Scientist: The target is a Tyr recombinase domain-containing protein from Paenibacillus.

Target sequence: MSRITKDELVLFISDLEKYEDIALLLCTFLGITREELSTLTVNSVLKDDLFLYDRDKTRVFNYNDTSEHQLLRSLLARMNEEEIRNISRNMDERFVRLGELINMKNMTFDYIRASGKEAGTF

Starting nanobody, numbered sequentially: QVQLVESGGGSVQAGGSLRLSCAASGQTNRIHTMGWFRQAPGKEREGVAALKVLFLIAYYADSVKGRFTVSLDNAKNTVYLQMNSLKPEDTALYYCAAKLYNRRGYLPPGAYDYWGQGTQVTVSA

The predicted pose of the binder on its target:
């Protein structure tokens, strides 16, 4: 099964209405985990970094110069607290609905994360 | 609330160039798409170009492809329309517009929430 490429993902998310959905897909493609997504708040979002929490552990996601990192940086800076908390809300249902827009039956968190890994984003 | 102010209009000879500017102010961080529109006397307003500002993806009407280029200066919240190889049929009142959410369509005027007052472009034969 072909993976979605970076260019295909970016074109797809550029047509989505909600910043939460754009952020969900983009974060997942960049290797951010379910647990890290579930704990995002506006306090996680810094100018040059994103602070991620996985249970007890913290890591710093440093934005590099790639277009997809700069896109995420710009996107999160535009989102309010409610939108950031909503990134992970009902994510599995939302992956199904988003996949339907591009006729993809099995678009899942794991599919998008694997596609990002194959594209070399993490 | 978003305010949009166009500038840079004027008169040129056919074959000439102009650059229009659209300065956005107010709650600009929610703008998804900036568009350029034009209206000649007796005609309906038509879409000329659009830019998805976060993604830097541009769309153009067929009549201006290859001649017009839209760009963004994000630090100034300003979108530009570079118009080259101008023709008399480009004569119109040019409007800047913005939409906050991605509704379908980039060139239909009905998709846009905020509008500028317009700047006149006149191209002489």
């Amino acid at each position: 099964m072909s993976r979605i490429t970076k260019d295909e993902l970016v074109l797809f998310i550029s047509d989505l209405e909600k910043y939460e959905d754009i952020a969900l897909l983009l974060c997942t493609f960049l290797g951010i985990t379910r647990e890290e997504l579930s704990t995002l708040t506006v306090n996680s979002v810094l100018k040059d970094d994103l602070f991620l929490y996985d249970r007890d552990k913290t890591r710093v996601f440093n934005y590099n110069d790639t277009s997809e990192h700069q896109l995420l940086r710009s996107l999160l800076a535009r989102m309010n607290e409610e939108e950031i908390r909503n990134i992970s809300r009902n994510m599995d249902e939302r992956f199904v609905r988003l996949g339907e827009l591009i006729n993809m039956k099995n678009m899942t968190f794991d599919y998008i994360r694997a596609s990002g890994k194959e594209a070399g984003t993490f | 609330q978003v305010q949009l102010v166009e500038s840079g209009g004027g008169s040129v000879q056919a074959g000439g160039s102009l650059r229009l500017s659209c300065a956005a102010s107010g709650q600009t961080n929610r703008i998804h798409t900036m568009g350029w529109f034009r209206q000649a006397p007796g005609k309906e307003r038509e879409g000329v170009a659009a830019l998805k500002v976060l993604f830097l993806i541009a769309y153009y009407a067929d009549s201006v492809k290859g001649r017009f280029t839209v760009s963004l200066d994000n630090a100034k919240n300003t979108v530009y329309l570079q118009m080259n190889s101008l023709k008399p049929e480009d004569t119109a009142l040019y409007y800047c517009a913005a939409k906050l959410y991605n509704r379908r369509g980039y060139l239909p005027p009905g998709a846009y929430d905020y509008w500028g007052q317009g700047t006149q472009v006149t191209v002489s034969a």

Colleague: All structures and binding outcomes here are computed, not measured.

Scientist: The first step is T28W/R30S/N102M. The binder's R30 lies against target Y19, hydrogen-bonds to R78's backbone and forms a salt bridge with E83. Its N102 hydrogen-bonds to the target backbone at S14 and D15, while T28 has no stable partner. What happens?

Colleague: Predicted binding is reduced. S30 and M102 make no lasting contacts, and W28 only grazes target R78. Losing both polar anchors probably contributes.

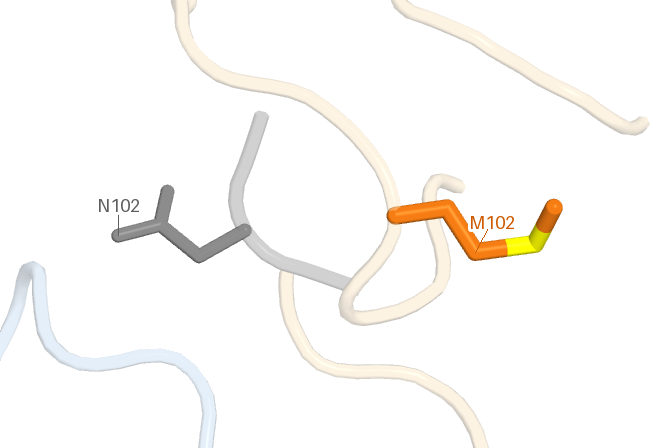
N102M, with the old binder overlaid on the new pose and no target residue near enough to draw; close-ups show old side chains gray, new ones orange and target residues blue. Only one of the repeated predictions is pictured each time, with dashes for its possible hydrogen bonds; the text follows the consensus of the predictions, so the two can differ.

Scientist: What about I57S/N102L? Binder I57, in CDR2, just brushes target S14, and N102, in CDR3, makes those backbone bonds.

Colleague: Predicted affinity decreases sharply, and no reliable pose emerges. Leucine's side chain cannot hydrogen-bond, which may matter, though I57S could contribute.

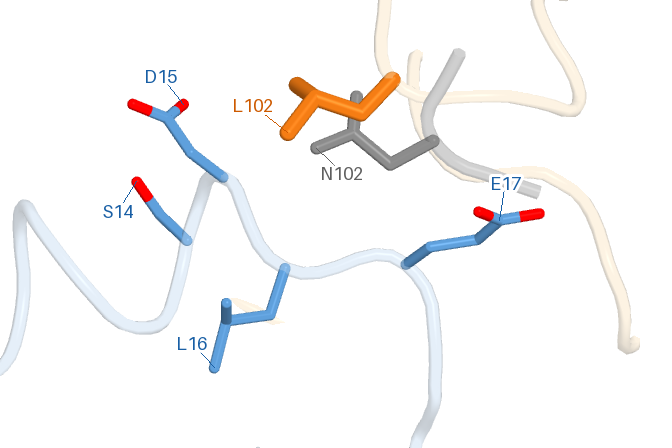
N102L with target S14, D15, L16 and E17.

Scientist: And T28V/H32W/Y101S? In the binder, T28 is free, H32 in CDR1 bonds to target S14's backbone, and Y101 rests against target E17.

Colleague: The modelled interaction gets much stronger, making this the incumbent. W32 packs against target Y19 and I22, while V28 and S101 have no steady partners. Binder N102 gains a bond to target L16's backbone and stops packing against D15. Tryptophan's broad ring plausibly suits that hydrophobic patch, but the three changes share the credit.

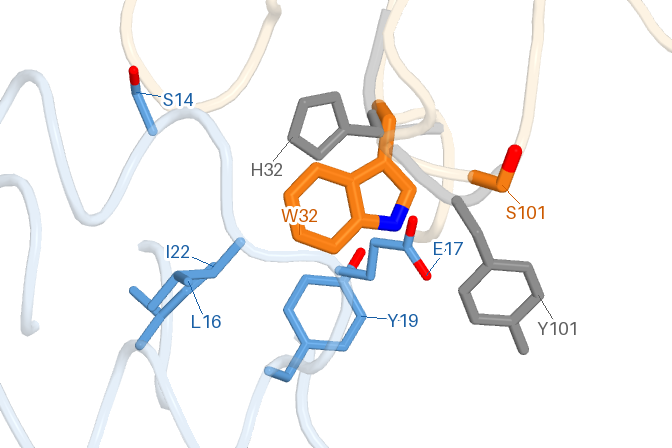
H32W and Y101S with target S14, L16, E17, Y19 and I22.

Scientist: Next is R30N/I31T/L54T. Binder R30 holds target Y19, R78 and E83, I31 bonds through its backbone to R78, and L54 in CDR2 sits against target L71, S74 and L75.

Colleague: Predicted binding is far weaker, with no dependable pose. Asparagine lacks arginine's charge and reach, and threonine offers less nonpolar surface than leucine. Either could be costly.

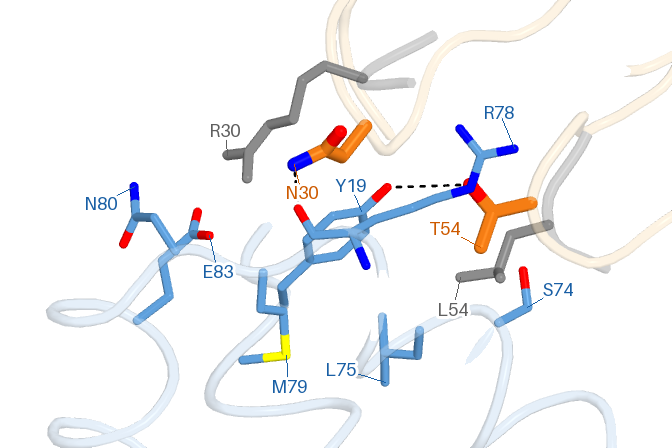
R30N and L54T with target Y19, S74, L75, R78 and E83.

Scientist: How does L54Y/R104Q fare? Binder L54 meets that same target helix, and R104 has no regular contact.

Colleague: There is a large decrease in predicted affinity, and the complex cannot be placed with confidence. Tyrosine may be too bulky for leucine's spot, although R104Q is not tested separately.

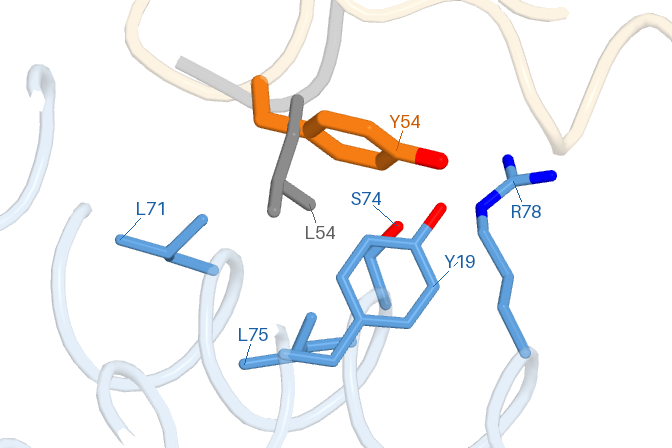
L54Y with target Y19, L71, S74, L75 and R78.

Scientist: Then V53T/A111K? Binder V53 only skims target R78, and A111 has no settled contact.

Colleague: Predicted binding is improved, and both changes join the incumbent. T53 hydrogen-bonds to R78 through backbone and side chain, while K111 finds no partner. Binder N29 moves its backbone bond from target R78 to Y19 and packs against R78; binder Y106 loses its bond to target D15. Threonine adds a hydroxyl to valine's shape, which likely suits the neighbouring arginine.

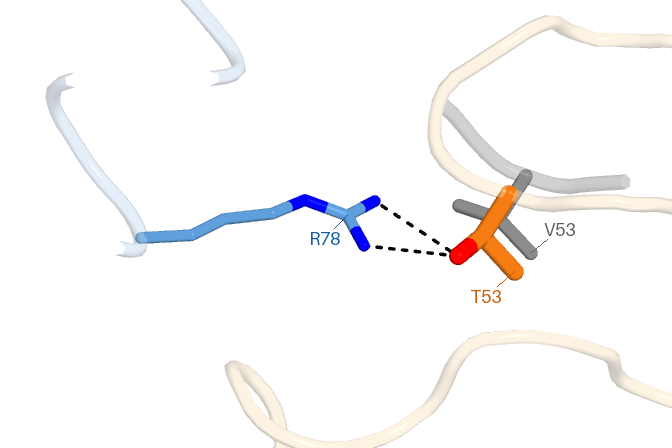
V53T with target R78.

Scientist: Consider F55W/N102M/Y106N. Binder F55 nestles among target I13, S14, I22 and L71. N102 bonds to the backbone of target S14 and L16, and Y106 grazes D15.

Colleague: The modelled interaction gets much weaker. W55 keeps those neighbours and adds target V10, M102 lies against target E17, K18 and Y19, and N106 is unengaged. Binder N29 reverts to its earlier bond, and W32 loses a contact with target E17. The extra packing apparently cannot replace N102's hydrogen bonds.

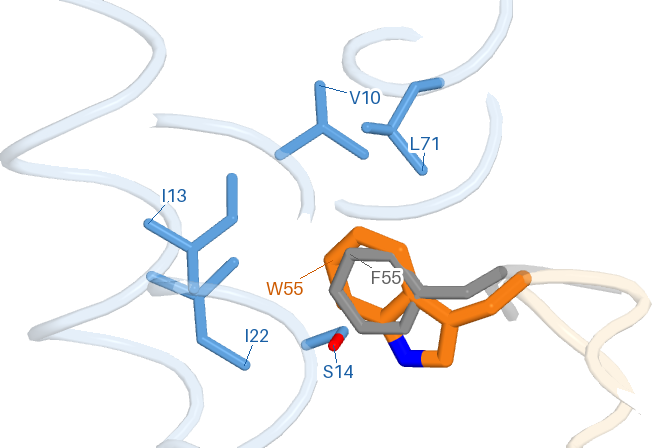
F55W with target V10, I13, S14, I22 and L71.

Scientist: What of L54P/R103M? Binder L54 touches target L71, S74, L75 and R78, while R103 pairs with target E17.

Colleague: Predicted binding is greatly reduced, leaving no trustworthy pose. Proline could distort CDR2 and cover less of the helix, and methionine cannot keep the salt bridge.

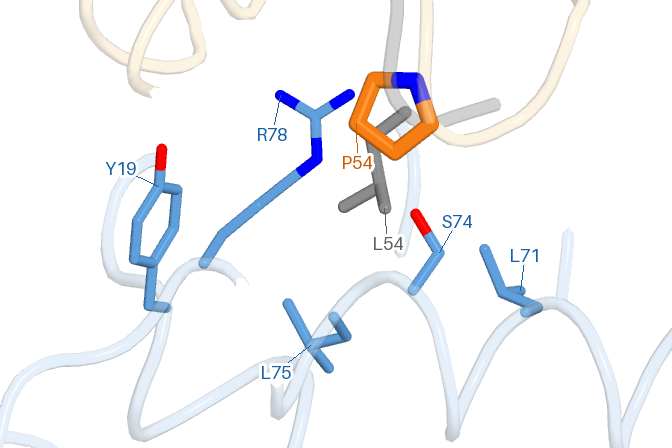
L54P with target Y19, L71, S74, L75 and R78.

Scientist: And W32M/L54K? Binder W32 covers target E17, Y19 and I22, with L54 still against the helix.

Colleague: Predicted affinity decreases steeply, and the pose is uncertain. Methionine lacks the broad ring, and lysine would bring positive charge beside the target's leucines and R78, probably a poor match.

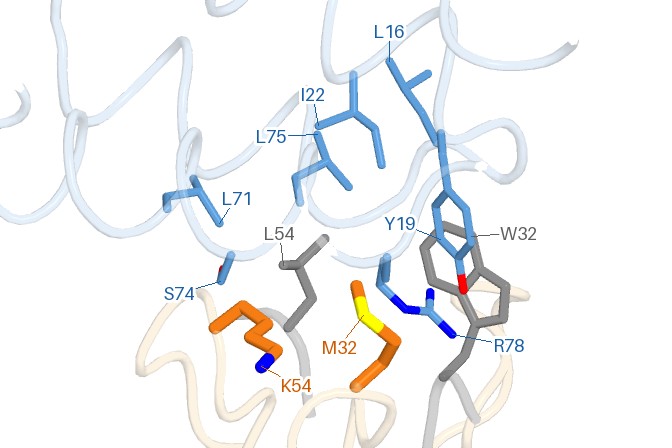
L54K and W32M with target Y19, I22, L71, L75 and R78.

Scientist: Suppose it is W32G/T53A/L54E. Binder W32 and L54 pack as before, and T53 bonds to target R78.

Colleague: No convincing pose forms, and predicted binding is far weaker. The ring and hydroxyl both go. Glutamate might seem suited to R78, but it would also face the target's leucines, where charge is likely unwelcome.

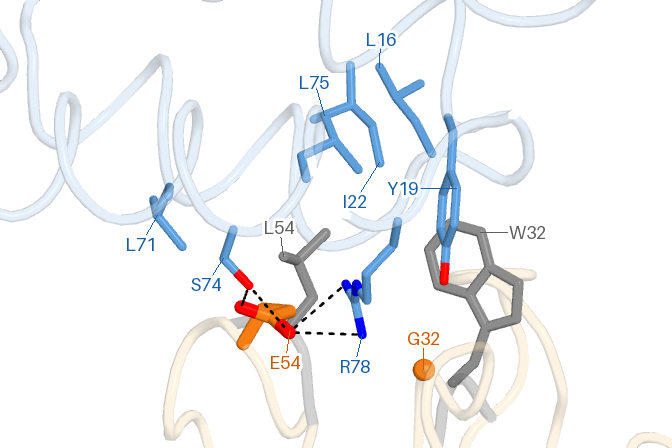
L54E and W32G with target Y19, I22, L71, L75 and R78.

Scientist: What about I31W/F55K/N102I? The binder's I31 bonds through its backbone to target R78, F55 lies among I13, S14, I22 and L71, and N102 holds the S14 and L16 backbone.

Colleague: The modelled interaction weakens greatly, without a credible pose. Charge in a nonpolar site, lost hydrogen bonds and added bulk are all possible causes.

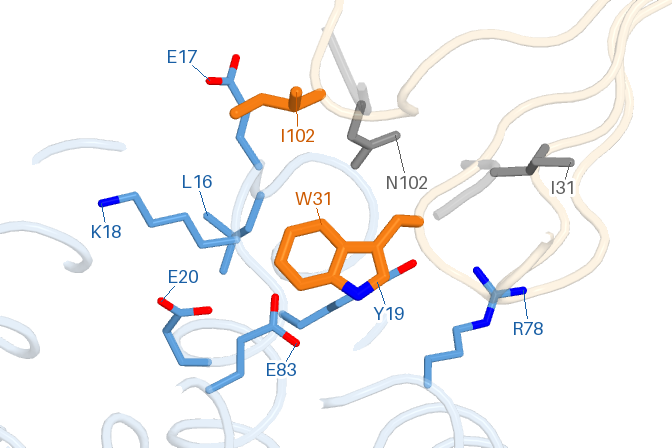
N102I and I31W, overlaid on the earlier design's pose, with target L16, E17, Y19, R78 and E83.

Scientist: Now I57T/N102H. Binder I57 lightly touches target S14, and N102 bonds to S14 and L16.

Colleague: Predicted binding is markedly reduced. H102 bonds to target E17's backbone instead and leans on E17 and Y19, while T57 has no stable contact. Binder R104 gains a bond to target D15, but N29 loses Y19 and R78, and W32 loses E17. Histidine may not reproduce asparagine's geometry.

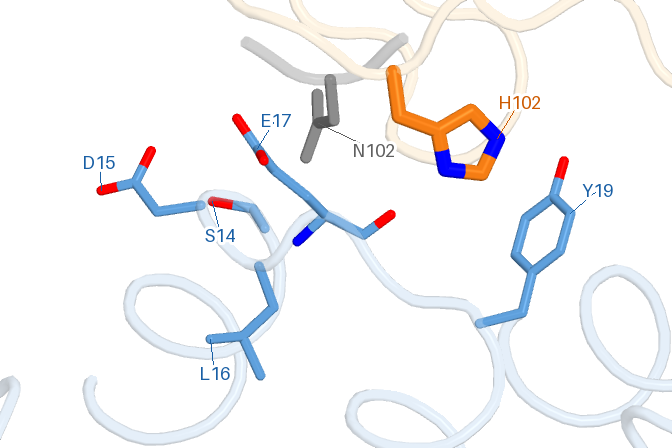
N102H with target S14, D15, L16, E17 and Y19.

Scientist: How about K52Q/Y106F? Binder K52, in CDR2, bonds to target S14's backbone and forms a salt bridge with D15, which Y106 brushes.

Colleague: Predicted affinity decreases substantially. Neither new residue holds the target. Binder R104 settles against D15, but N29 and W32 lose the same contacts as in the previous step. The acidic D15 probably favors lysine's positive charge.

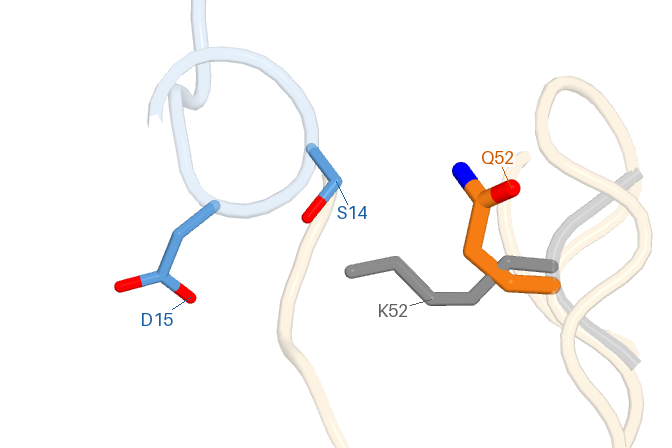
K52Q with target S14 and D15.

Scientist: And N29Q/T33I, both in CDR1? Binder N29 has a backbone bond to target Y19 and rests on R78, while T33 has no steady partner.

Colleague: Predicted binding is stronger, so this becomes the incumbent. Q29 keeps the same contacts and I33 adds none, so the contacts do not explain the gain.

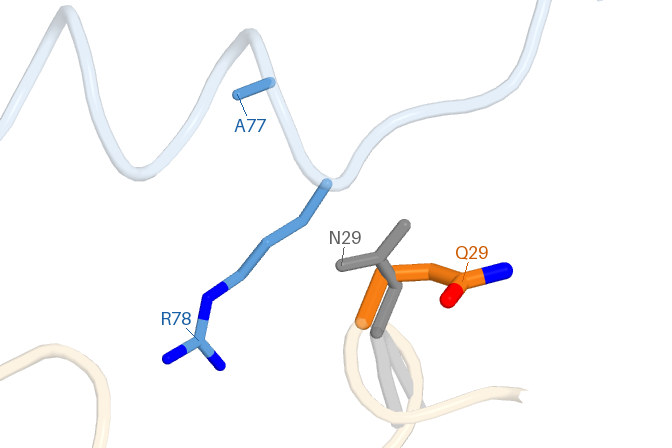
N29Q with target A77 and R78.

Scientist: What does R30T/F55W do? Binder R30 engages target Y19, R78 and E83, and F55 meets I13, S14, I22 and L71.

Colleague: The modelled interaction is much weaker. T30 loses all of arginine's contacts, while W55 keeps phenylalanine's. That points toward R30's lost reach and charge, though tryptophan may also fit poorly.

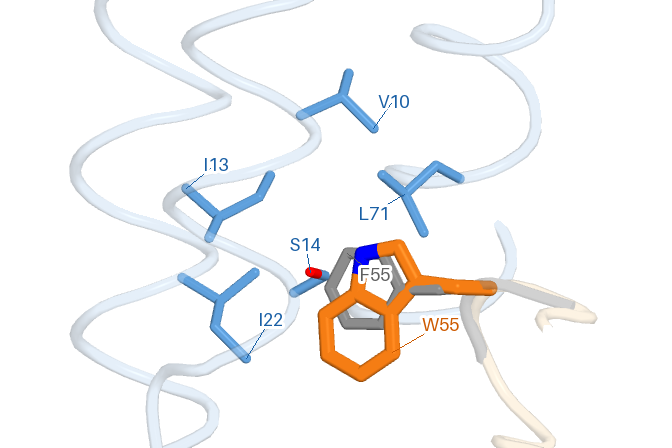
F55W with target V10, I13, S14, I22 and L71.

Scientist: And Q29L/N102R? Binder Q29 contacts target Y19 and R78, and N102 still bonds to the S14 and L16 backbone.

Colleague: Predicted binding is heavily reduced. L29 only skims target A77 and R78. R102 bonds to target E17's backbone, lies along E17 and Y19, and forms a salt bridge with E83. Meanwhile binder R30 loses Y19, W32 loses E17, and T53 loses its backbone bond to R78. The long arginine may disturb more than it adds.

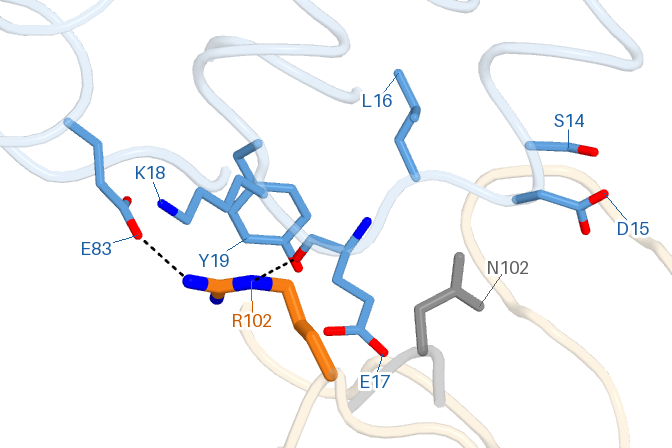
N102R with target S14, D15, L16, E17, Y19 and E83.

Scientist: Which design comes out best?

Colleague: The incumbent, carrying T28V/N29Q/H32W/T33I/V53T/Y101S/A111K. Its predicted binding is far stronger than the starting design's, and its interface is modelled with confidence.

Its sequence: QVQLVESGGGSVQAGGSLRLSCAASGQVQRIWIMGWFRQAPGKEREGVAALKTLFLIAYYADSVKGRFTVSLDNAKNTVYLQMNSLKPEDTALYYCAAKLSNRRGYLPPGKYDYWGQGTQVTVSA

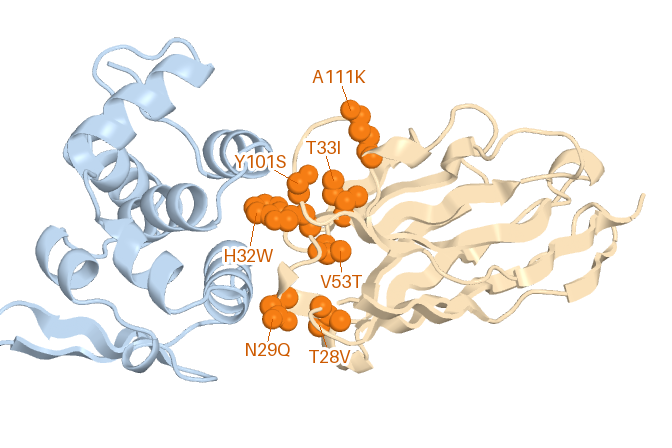
The whole final complex, with target pale blue, binder pale orange and side chains differing from the start as orange spheres.

Scientist: So what does this target want?

Colleague: The predictions favor hydrophobic packing bordered by well-placed polar groups. For packing, they favor binder W32 over target Y19 and I22, L54 against L71 and L75, and F55 among I13, I22 and L71. Around these, binder R30 reaches target E83, K52 and R104 offer positive charge to D15, T53 hydrogen-bonds to R78, and N102's compact amide meets the S14 and L16 backbone. Binder Q29 and I31 add backbone bonds to target Y19 and R78.

Every step replacing binder R30, K52, L54, F55, W32 or N102 weakens predicted binding, though always alongside other changes. The predictions therefore suggest avoiding charge in the hydrophobic sites, shorter neutral residues at 30 and 52, and bulkier or nonpolar ones at 102, even when they make new contacts.